Designing a minibinder against integration host factor subunit alpha

The target is the alpha subunit of integration host factor, a bacterial protein that bends DNA. The site spans its helices, strands and connecting loops, and mixes hydrophobic side chains with charged ones.

Target sequence: MTTLTKRKIAEAVSERLGFSVRCSLKLVEALCGEIKAALRSEEKVKIVRFGTFSAKEKGARRCINPVTGEPILIAPRRTVVFHPSRNLKAAVNGRGGLSGTDRSAPRENPLP

The starting binder has 63 residues in three helices: SGEERWRLLSRRISRRFGVPGVLRTVADAVADLELEKARRERHLSGRQRIRNMERDVARLFSQ

Predicted complex (target, then binder):
Amino acid sequence: MTTLTKRKIAEAVSERLGFSVRCSLKLVEALCGEIKAALRSEEKVKIVRFGTFSAKEKGARRCINPVTGEPILIAPRRTVVFHPSRNLKAAVNGRGGLSGTDRSAPRENPLP
Amino acid sequence: SGEERWRLLSRRISRRFGVPGVLRTVADAVADLELEKARRERHLSGRQRIRNMERDVARLFSQ
Repeated sequence: MTTLTKRKIAEAVSERLGFSVRCSLKLVEALCGEIKAALRSEEKVKIVRFGTFSAKEKGARRCINPVTGEPILIAPRRTVVFHPSRNLKAAVNGRGGLSGTDRSAPRENPLP
Repeated sequence: SGEERWRLLSRRISRRFGVPGVLRTVADAVADLELEKARRERHLSGRQRIRNMERDVARLFSQ
């Protein structure tokens, strides 16, 4: 299985930063937690050239306990939704990431 | 102002671990892993490959 996991990401991050896999895993976990926390106060979290995270909330629901007839409140839930950027979509499908056919402005100044 | 707050958050994480651009590094790692998977999914439509990526990344941040 090639399912995306925090461990696989940590392994790739470890190679890029020179940290141990264990340290890199803690970094990935901390980042995930920070994004989830930001989504509680923000509607969206955008990462340039990667994509946008948003939270989809399911509201609280009221149900009736079939035994007692008393109301039961089901707590609201959150799910995270990810929408990849145009650049990432193109790369996944083997188009925009290989050539500069896009006519958008230059991406960034090469100088700080 | 959500963009400004995100930048401050990203800077805080980078300072905590002593590495500038930590968010970019993680995003690039995720992107590379998903692109590698997409190369093995060439039998699927482009829309399906994107949907698979959306699910994978969303699941990662729901754990």

Every structure and every effect on binding here comes from computation rather than experiment. Each design is made from the running best and compared with it, and edits always refer to binder residues.

Arg59, in the binder's third helix, only grazes target Thr3. Is the Arg59Asn variant predicted to bind worse than the starting design?

No, it is predicted to bind better, and it becomes the running best. Asn59 has no steady contact with the target, so the contacts do not explain the gain.

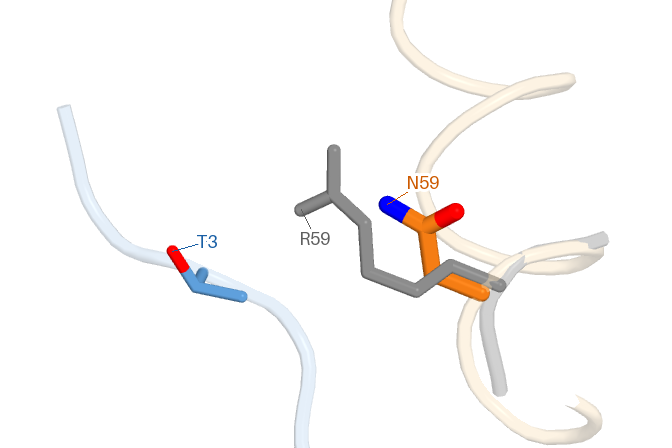
Arg59Asn near target Thr3, with the old side chain in gray, the new one in orange and the target in blue. These views use one predicted model apiece and draw its polar contacts as dashes; the text goes by what most predictions agree on, which may be fewer bonds.

Binder Leu60 rests against target Leu4, Thr5, Lys6 and Ile9. How does Leu60Val fare compared with the running best?

It fares about equally in the prediction, and Leu60 stays. Valine loses target Ile9 but keeps the other partners, which may be enough. Nearby, binder Phe61 loses target Lys36 and Val80, while binder Ser62 picks up the latter.

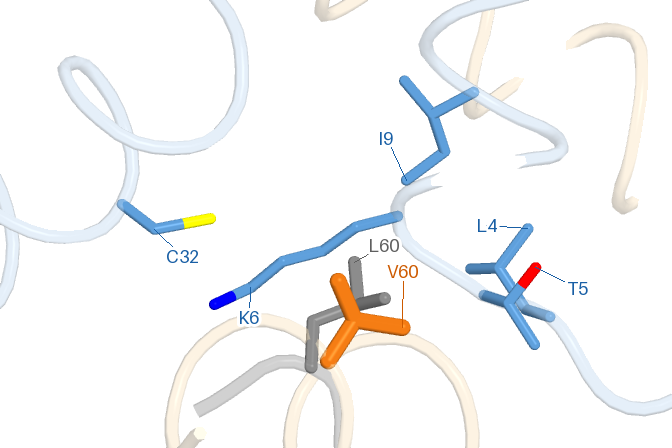
Leu60Val with target Leu4, Thr5, Lys6, Ile9 and Cys32.

Leu9 in the binder's first helix touches target Glu34, and Val22 in its second touches target Leu27. Do Leu9Ile and Val22Ala together improve binding, or are they a liability?

They improve predicted binding, and both are carried forward. Ile9 reaches target Ile35 as well as Glu34, Ala22 still meets target Leu27, and binder Gly2 gains a backbone hydrogen bond with target Lys46. The new shapes may seat the first helix better, but neither edit can be credited alone.

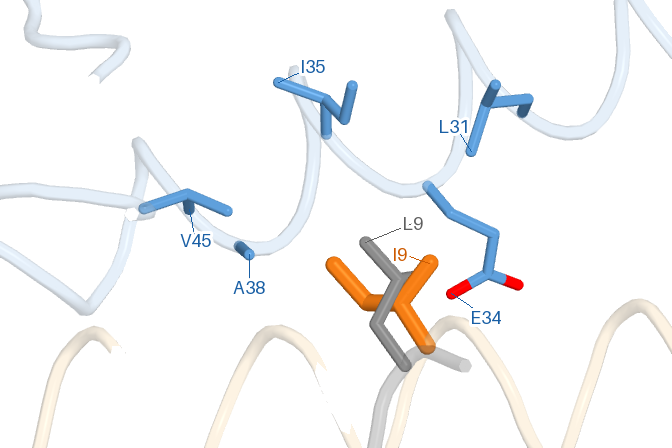
Leu9Ile with target Leu31, Glu34, Ile35, Ala38 and Val45.

Binder Val57 lies against the rings of Phe53 and Phe82 on the target's strands. Does Val57Ile make this a better binder?

No, it is predicted to be much the same, and Val57 stays. Isoleucine meets the same rings, suggesting that an extra carbon fits but adds little.

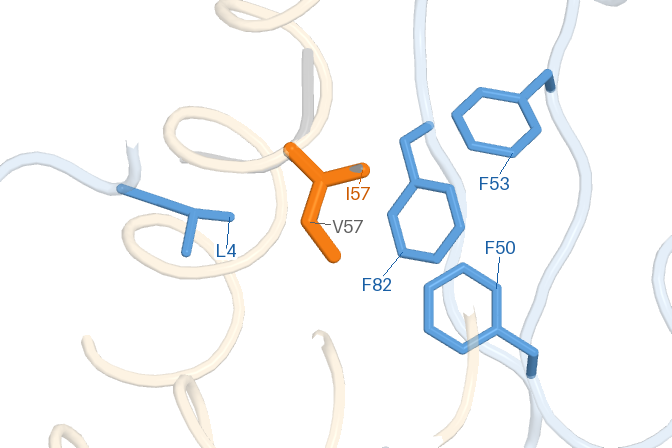
Val57Ile with target Leu4, Phe50, Phe53 and Phe82.

Glu34, in the binder's second helix, leans on target Leu4. What does Glu34Asp do to recognition of the target?

Predicted recognition suffers, and the edit is dropped. Aspartate keeps the charge but hardly reaches target Leu4, so glutamate's extra length probably matters here.

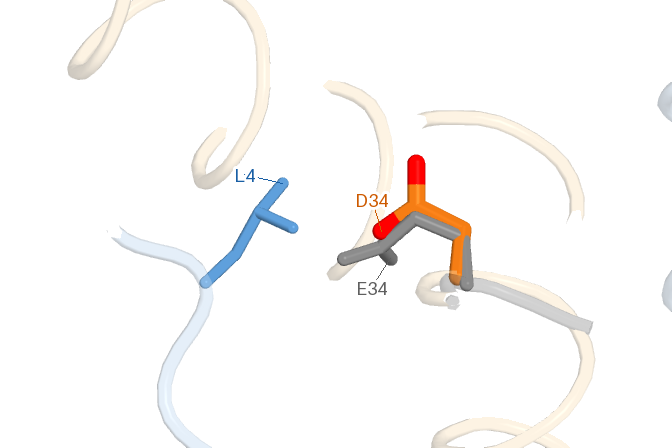
Glu34Asp beside target Leu4.

Binder Asp28, on the same helix, makes only glancing contact with target Arg16. Is the Asp28Glu variant expected to bind worse than the running best?

No, it is computed to be about equivalent, and Asp28 stays. The longer acid still only brushes target Arg16, apparently forming no useful charge pair, and binder Ala29 loses its contact with that arginine.

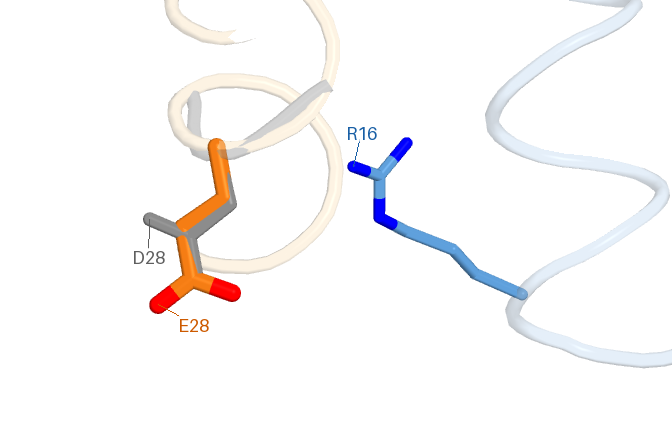
Asp28Glu beside target Arg16.

Back at binder Val57, between target Phe53 and Phe82, how does Val57Ser fare against the running best?

It fares worse in the prediction, so valine remains. Serine keeps target Phe82 but loses Phe53. Elsewhere, binder Phe61 loses target Lys36 and Val80, and binder Trp6 gains target Val48. Since isoleucine is tolerated, this aromatic patch likely needs more hydrophobic bulk than a small polar residue offers.

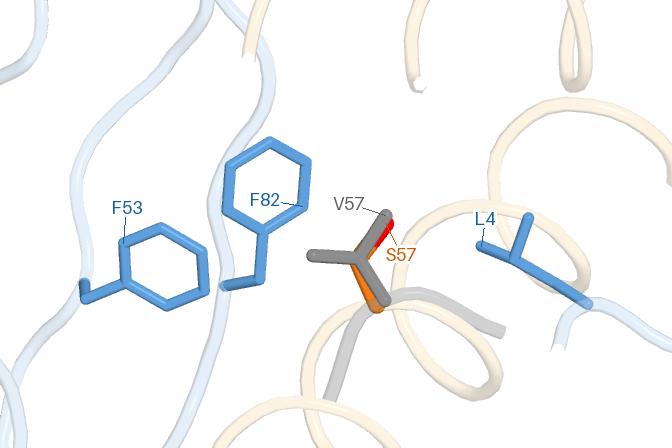
Val57Ser with target Leu4, Phe53 and Phe82.

Arg5 in the binder's first helix touches target Ala38 and forms a salt bridge with target Glu42, while the binder's own Ala38 sits against target Val92. Do Arg5Lys and Ala38Gln improve binding, or are they a liability?

Together they are a predicted liability, and neither is kept. Lys5 retains target Ala38 but loses the salt bridge, and Gln38 scarcely meets target Val92, which binder Arg49 now touches. The lost charge pair, a poor fit for the larger glutamine, or both could be responsible.

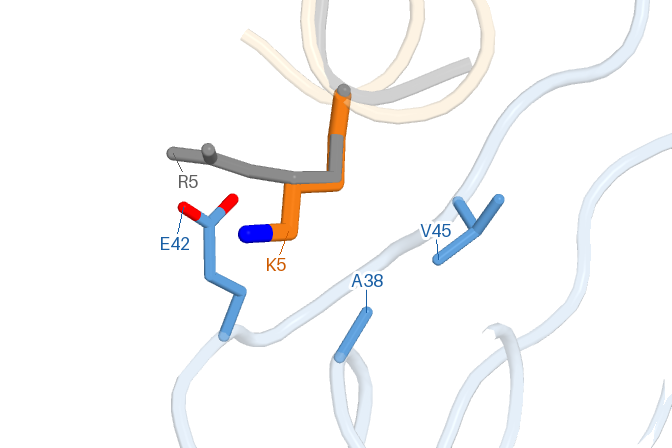
Arg5Lys with target Ala38, Glu42 and Val45.

Met53, in the binder's third helix, nestles among target Pro84, Leu88 and Val92. Does Met53Ile make a better binder?

No, predicted binding is about the same, and Met53 stays. Isoleucine keeps only target Val92, while binder Gly2 loses its hydrogen bond and binder Ala38 its contact with that valine. These contacts may contribute less than their appearance suggests.

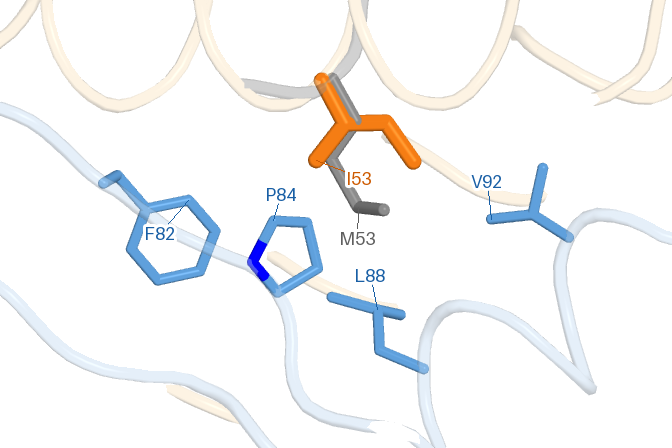
Met53Ile with target Phe82, Pro84, Leu88 and Val92.

Met53Ala replaces that same binder methionine beside target Pro84, Leu88 and Val92. How does it affect recognition?

Modelled recognition looks essentially the same, and the running best stands. Alanine gives up those partners and merely skims target Phe82, which strengthens the inference that this position needs no large side chain.

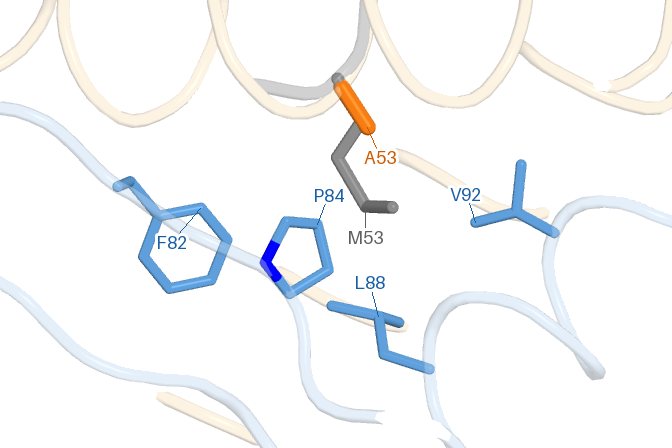
Met53Ala with target Phe82, Pro84, Leu88 and Val92.

Binder Val30 touches target Ile9 and Phe50, and binder Phe61 sits among target Cys32, Ile35, Lys36, Phe53 and Val80. Is the variant with Val30Ile and Phe61Tyr predicted to bind worse than the running best?

No, it comes out roughly equivalent and is not kept. Both new residues retain the old partners, though binder Gly2 loses its hydrogen bond. A branched aliphatic side chain and an aromatic ring probably go on doing the same jobs.

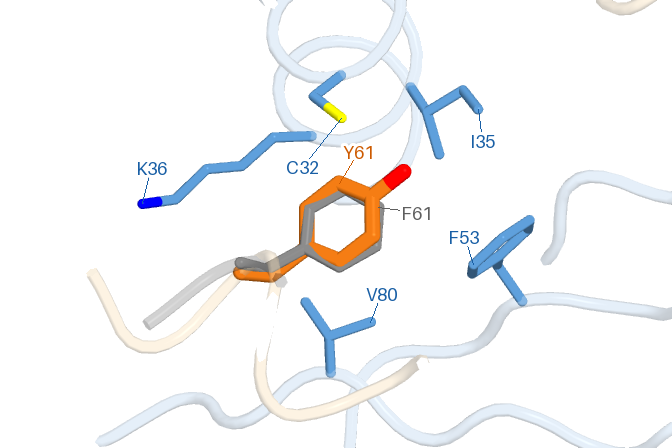
Phe61Tyr with target Cys32, Ile35, Lys36, Phe53 and Val80.

Ala29 in the binder's second helix contacts target Arg16, and Ala58 in its third lies at the fringe of target Val80 and Phe82. How does a design with Ala29Asp and Ala58Tyr fare?

It fares about equally in the prediction, so both alanines stay. Asp29 forms a salt bridge with target Arg16, touches target Ala12 and Val13, and hydrogen bonds to the latter's backbone. Tyr58 only grazes target Thr79 and Val80. The cost of stripping water from aspartate may offset its new interactions, though the two edits cannot be separated.

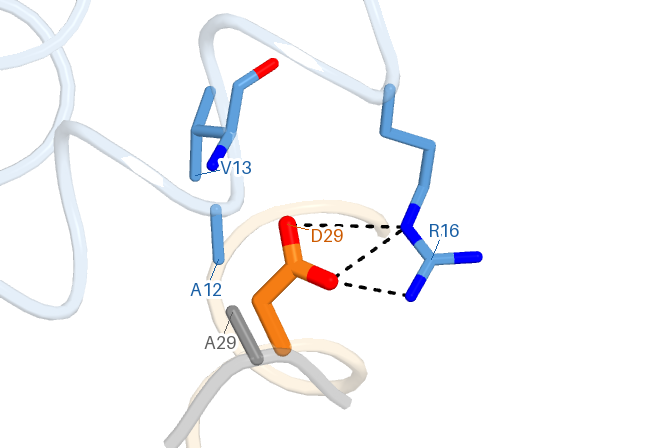
Ala29Asp with target Ala12, Val13 and Arg16.

Binder Gly2 shares a backbone hydrogen bond with target Lys46, and binder Ile50, in the third helix, touches target Lys89. Do Gly2Tyr and Ile50Leu improve binding, or are they a liability?

Neither; the pair is predicted to be neutral and is left behind. Tyr2 lies against target Lys46 in place of the hydrogen bond, and Leu50 adds target Val92. This may be an even trade.

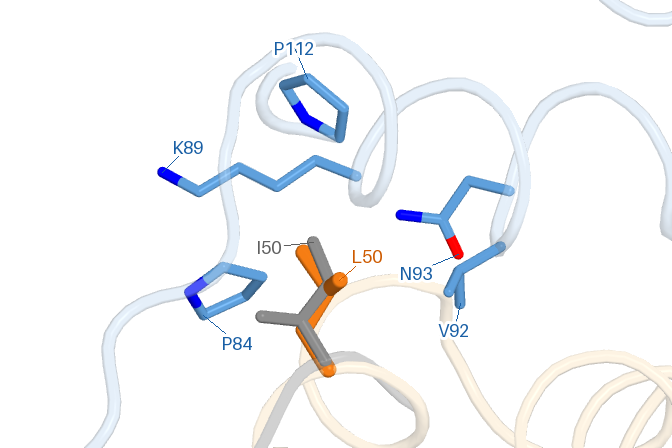
Ile50Leu with target Pro84, Lys89, Val92 and Asn93.

Trp6 in the binder's first helix meets target Lys46 and Ile47, and Leu23 in its second meets target Leu31 and Ile47. Do Trp6Glu and Leu23Trp make a better binder?

No, they make a worse one by prediction, and both are dropped. Each position keeps its partners, while binder Val26 gains target Val28 and binder Gly2 loses its hydrogen bond. A charge beside hydrophobic target Ile47, or crowding by the new tryptophan, could explain the decline.

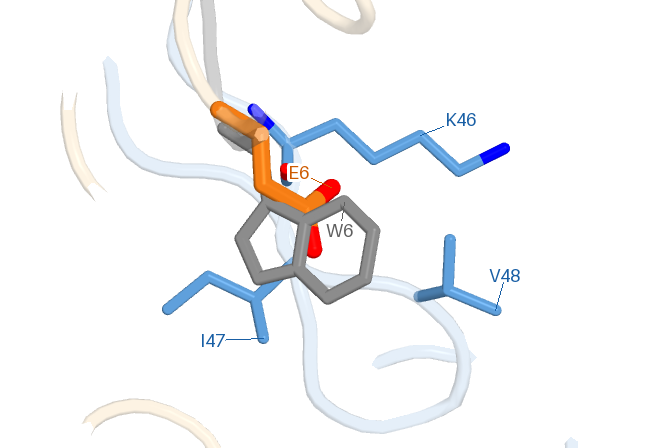
Trp6Glu with target Lys46, Ile47 and Val48.

With binder Leu23 still against target Leu31 and Ile47, what does Leu23Ala alone do to recognition?

Predicted recognition improves, and this becomes the running best. Ala23 keeps only target Leu31, but binder Phe17, Val26 and Leu35 gain target Phe19, Val28 and Leu88, respectively. Binder Ile13, Ala29 and Phe61 give up some contact. The smaller side chain may let the helices settle more comfortably on the target.

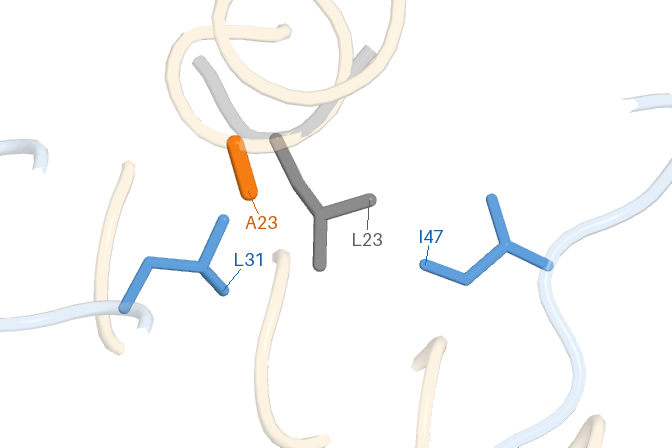
Leu23Ala with target Leu31 and Ile47.

Arg40, in the binder's second helix, just brushes target Thr2. Is the Arg40Lys variant expected to bind worse than the running best?

No, its predicted binding is about equivalent, and Arg40 stays. Lysine keeps the charge and makes no lasting target contact, so little seems to depend on this swap.

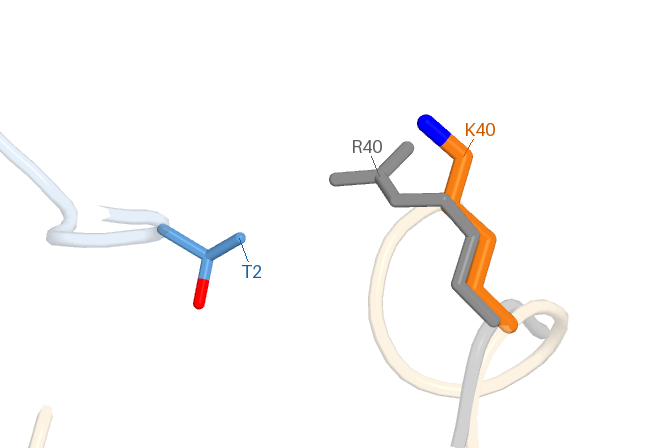
Arg40Lys near target Thr2.

Binder Leu33 rests on target Leu4, Lys8 and Ile9, and binder Ala38 on target Val92. How does a design with Leu33Tyr and Ala38Thr fare?

It fares about equally in the prediction and is not adopted. Both positions keep their partners, and binder Tyr33 and Gln63 gain hydrogen bonds to target Thr3 and Lys6, respectively. Binder Val26 loses target Val13 and binder Leu60 loses target Ile9, so gains and losses may cancel.

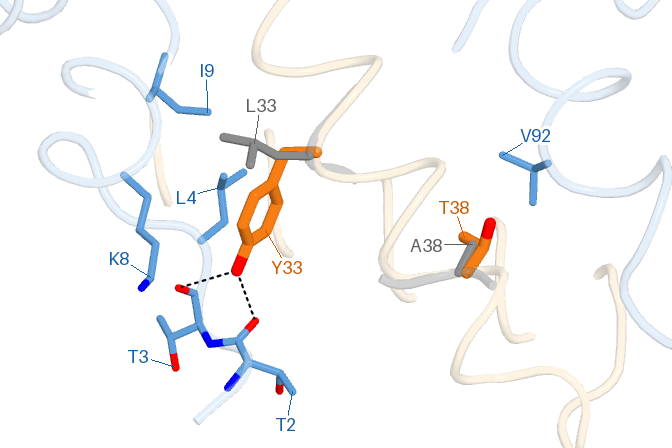
Leu33Tyr and Ala38Thr with target Thr3, Leu4, Lys8, Ile9 and Val92.

The best design overall carries Leu9Ile, Val22Ala, Leu23Ala and Arg59Asn. It is predicted to bind far better than the start, with a confidently modelled interface.

Final sequence: SGEERWRLISRRISRRFGVPGAARTVADAVADLELEKARRERHLSGRQRIRNMERDVANLFSQ

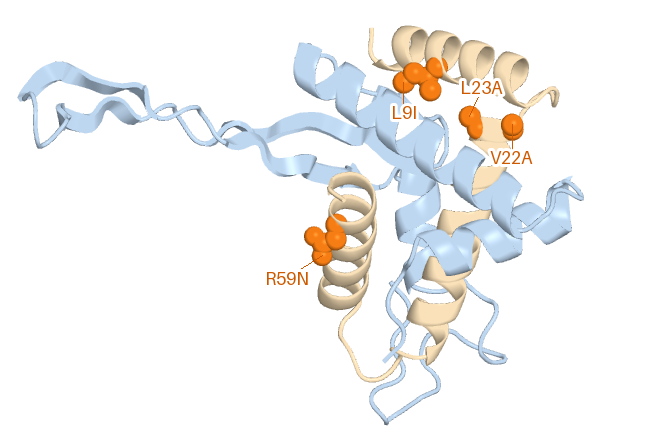
The final complex, with the target in pale blue, the binder in pale orange and side chains that differ from the start as orange spheres.

What does this target want from a binder? The predictions favor a broad hydrophobic face. Binder Val57 covers target Phe53 and Phe82 and does equally well as isoleucine, while Phe61 supplies a neighbouring aromatic ring. Binder Val30, Leu33 and Leu60 cover the patch around target Leu4 and Ile9, and binder Trp6, Ile9, Phe17 and Val26 line the helix bearing target Leu27 and Leu31. Around this face, binder Glu3, Arg5, Arg12 and Asp32 form modelled salt bridges with target Lys46, Glu43, Glu34 and Arg16, respectively.

On the binder, the predictions also favor a small alanine at 23, isoleucine at 9 together with alanine at 22, asparagine over arginine at 59, and the reach of glutamate at 34. They disfavor serine at 57, aspartate at 34, Arg5Lys combined with Ala38Gln, and Trp6Glu combined with Leu23Trp. Bulk at 53 appears optional, and extra contacts alone do not reliably improve predicted binding.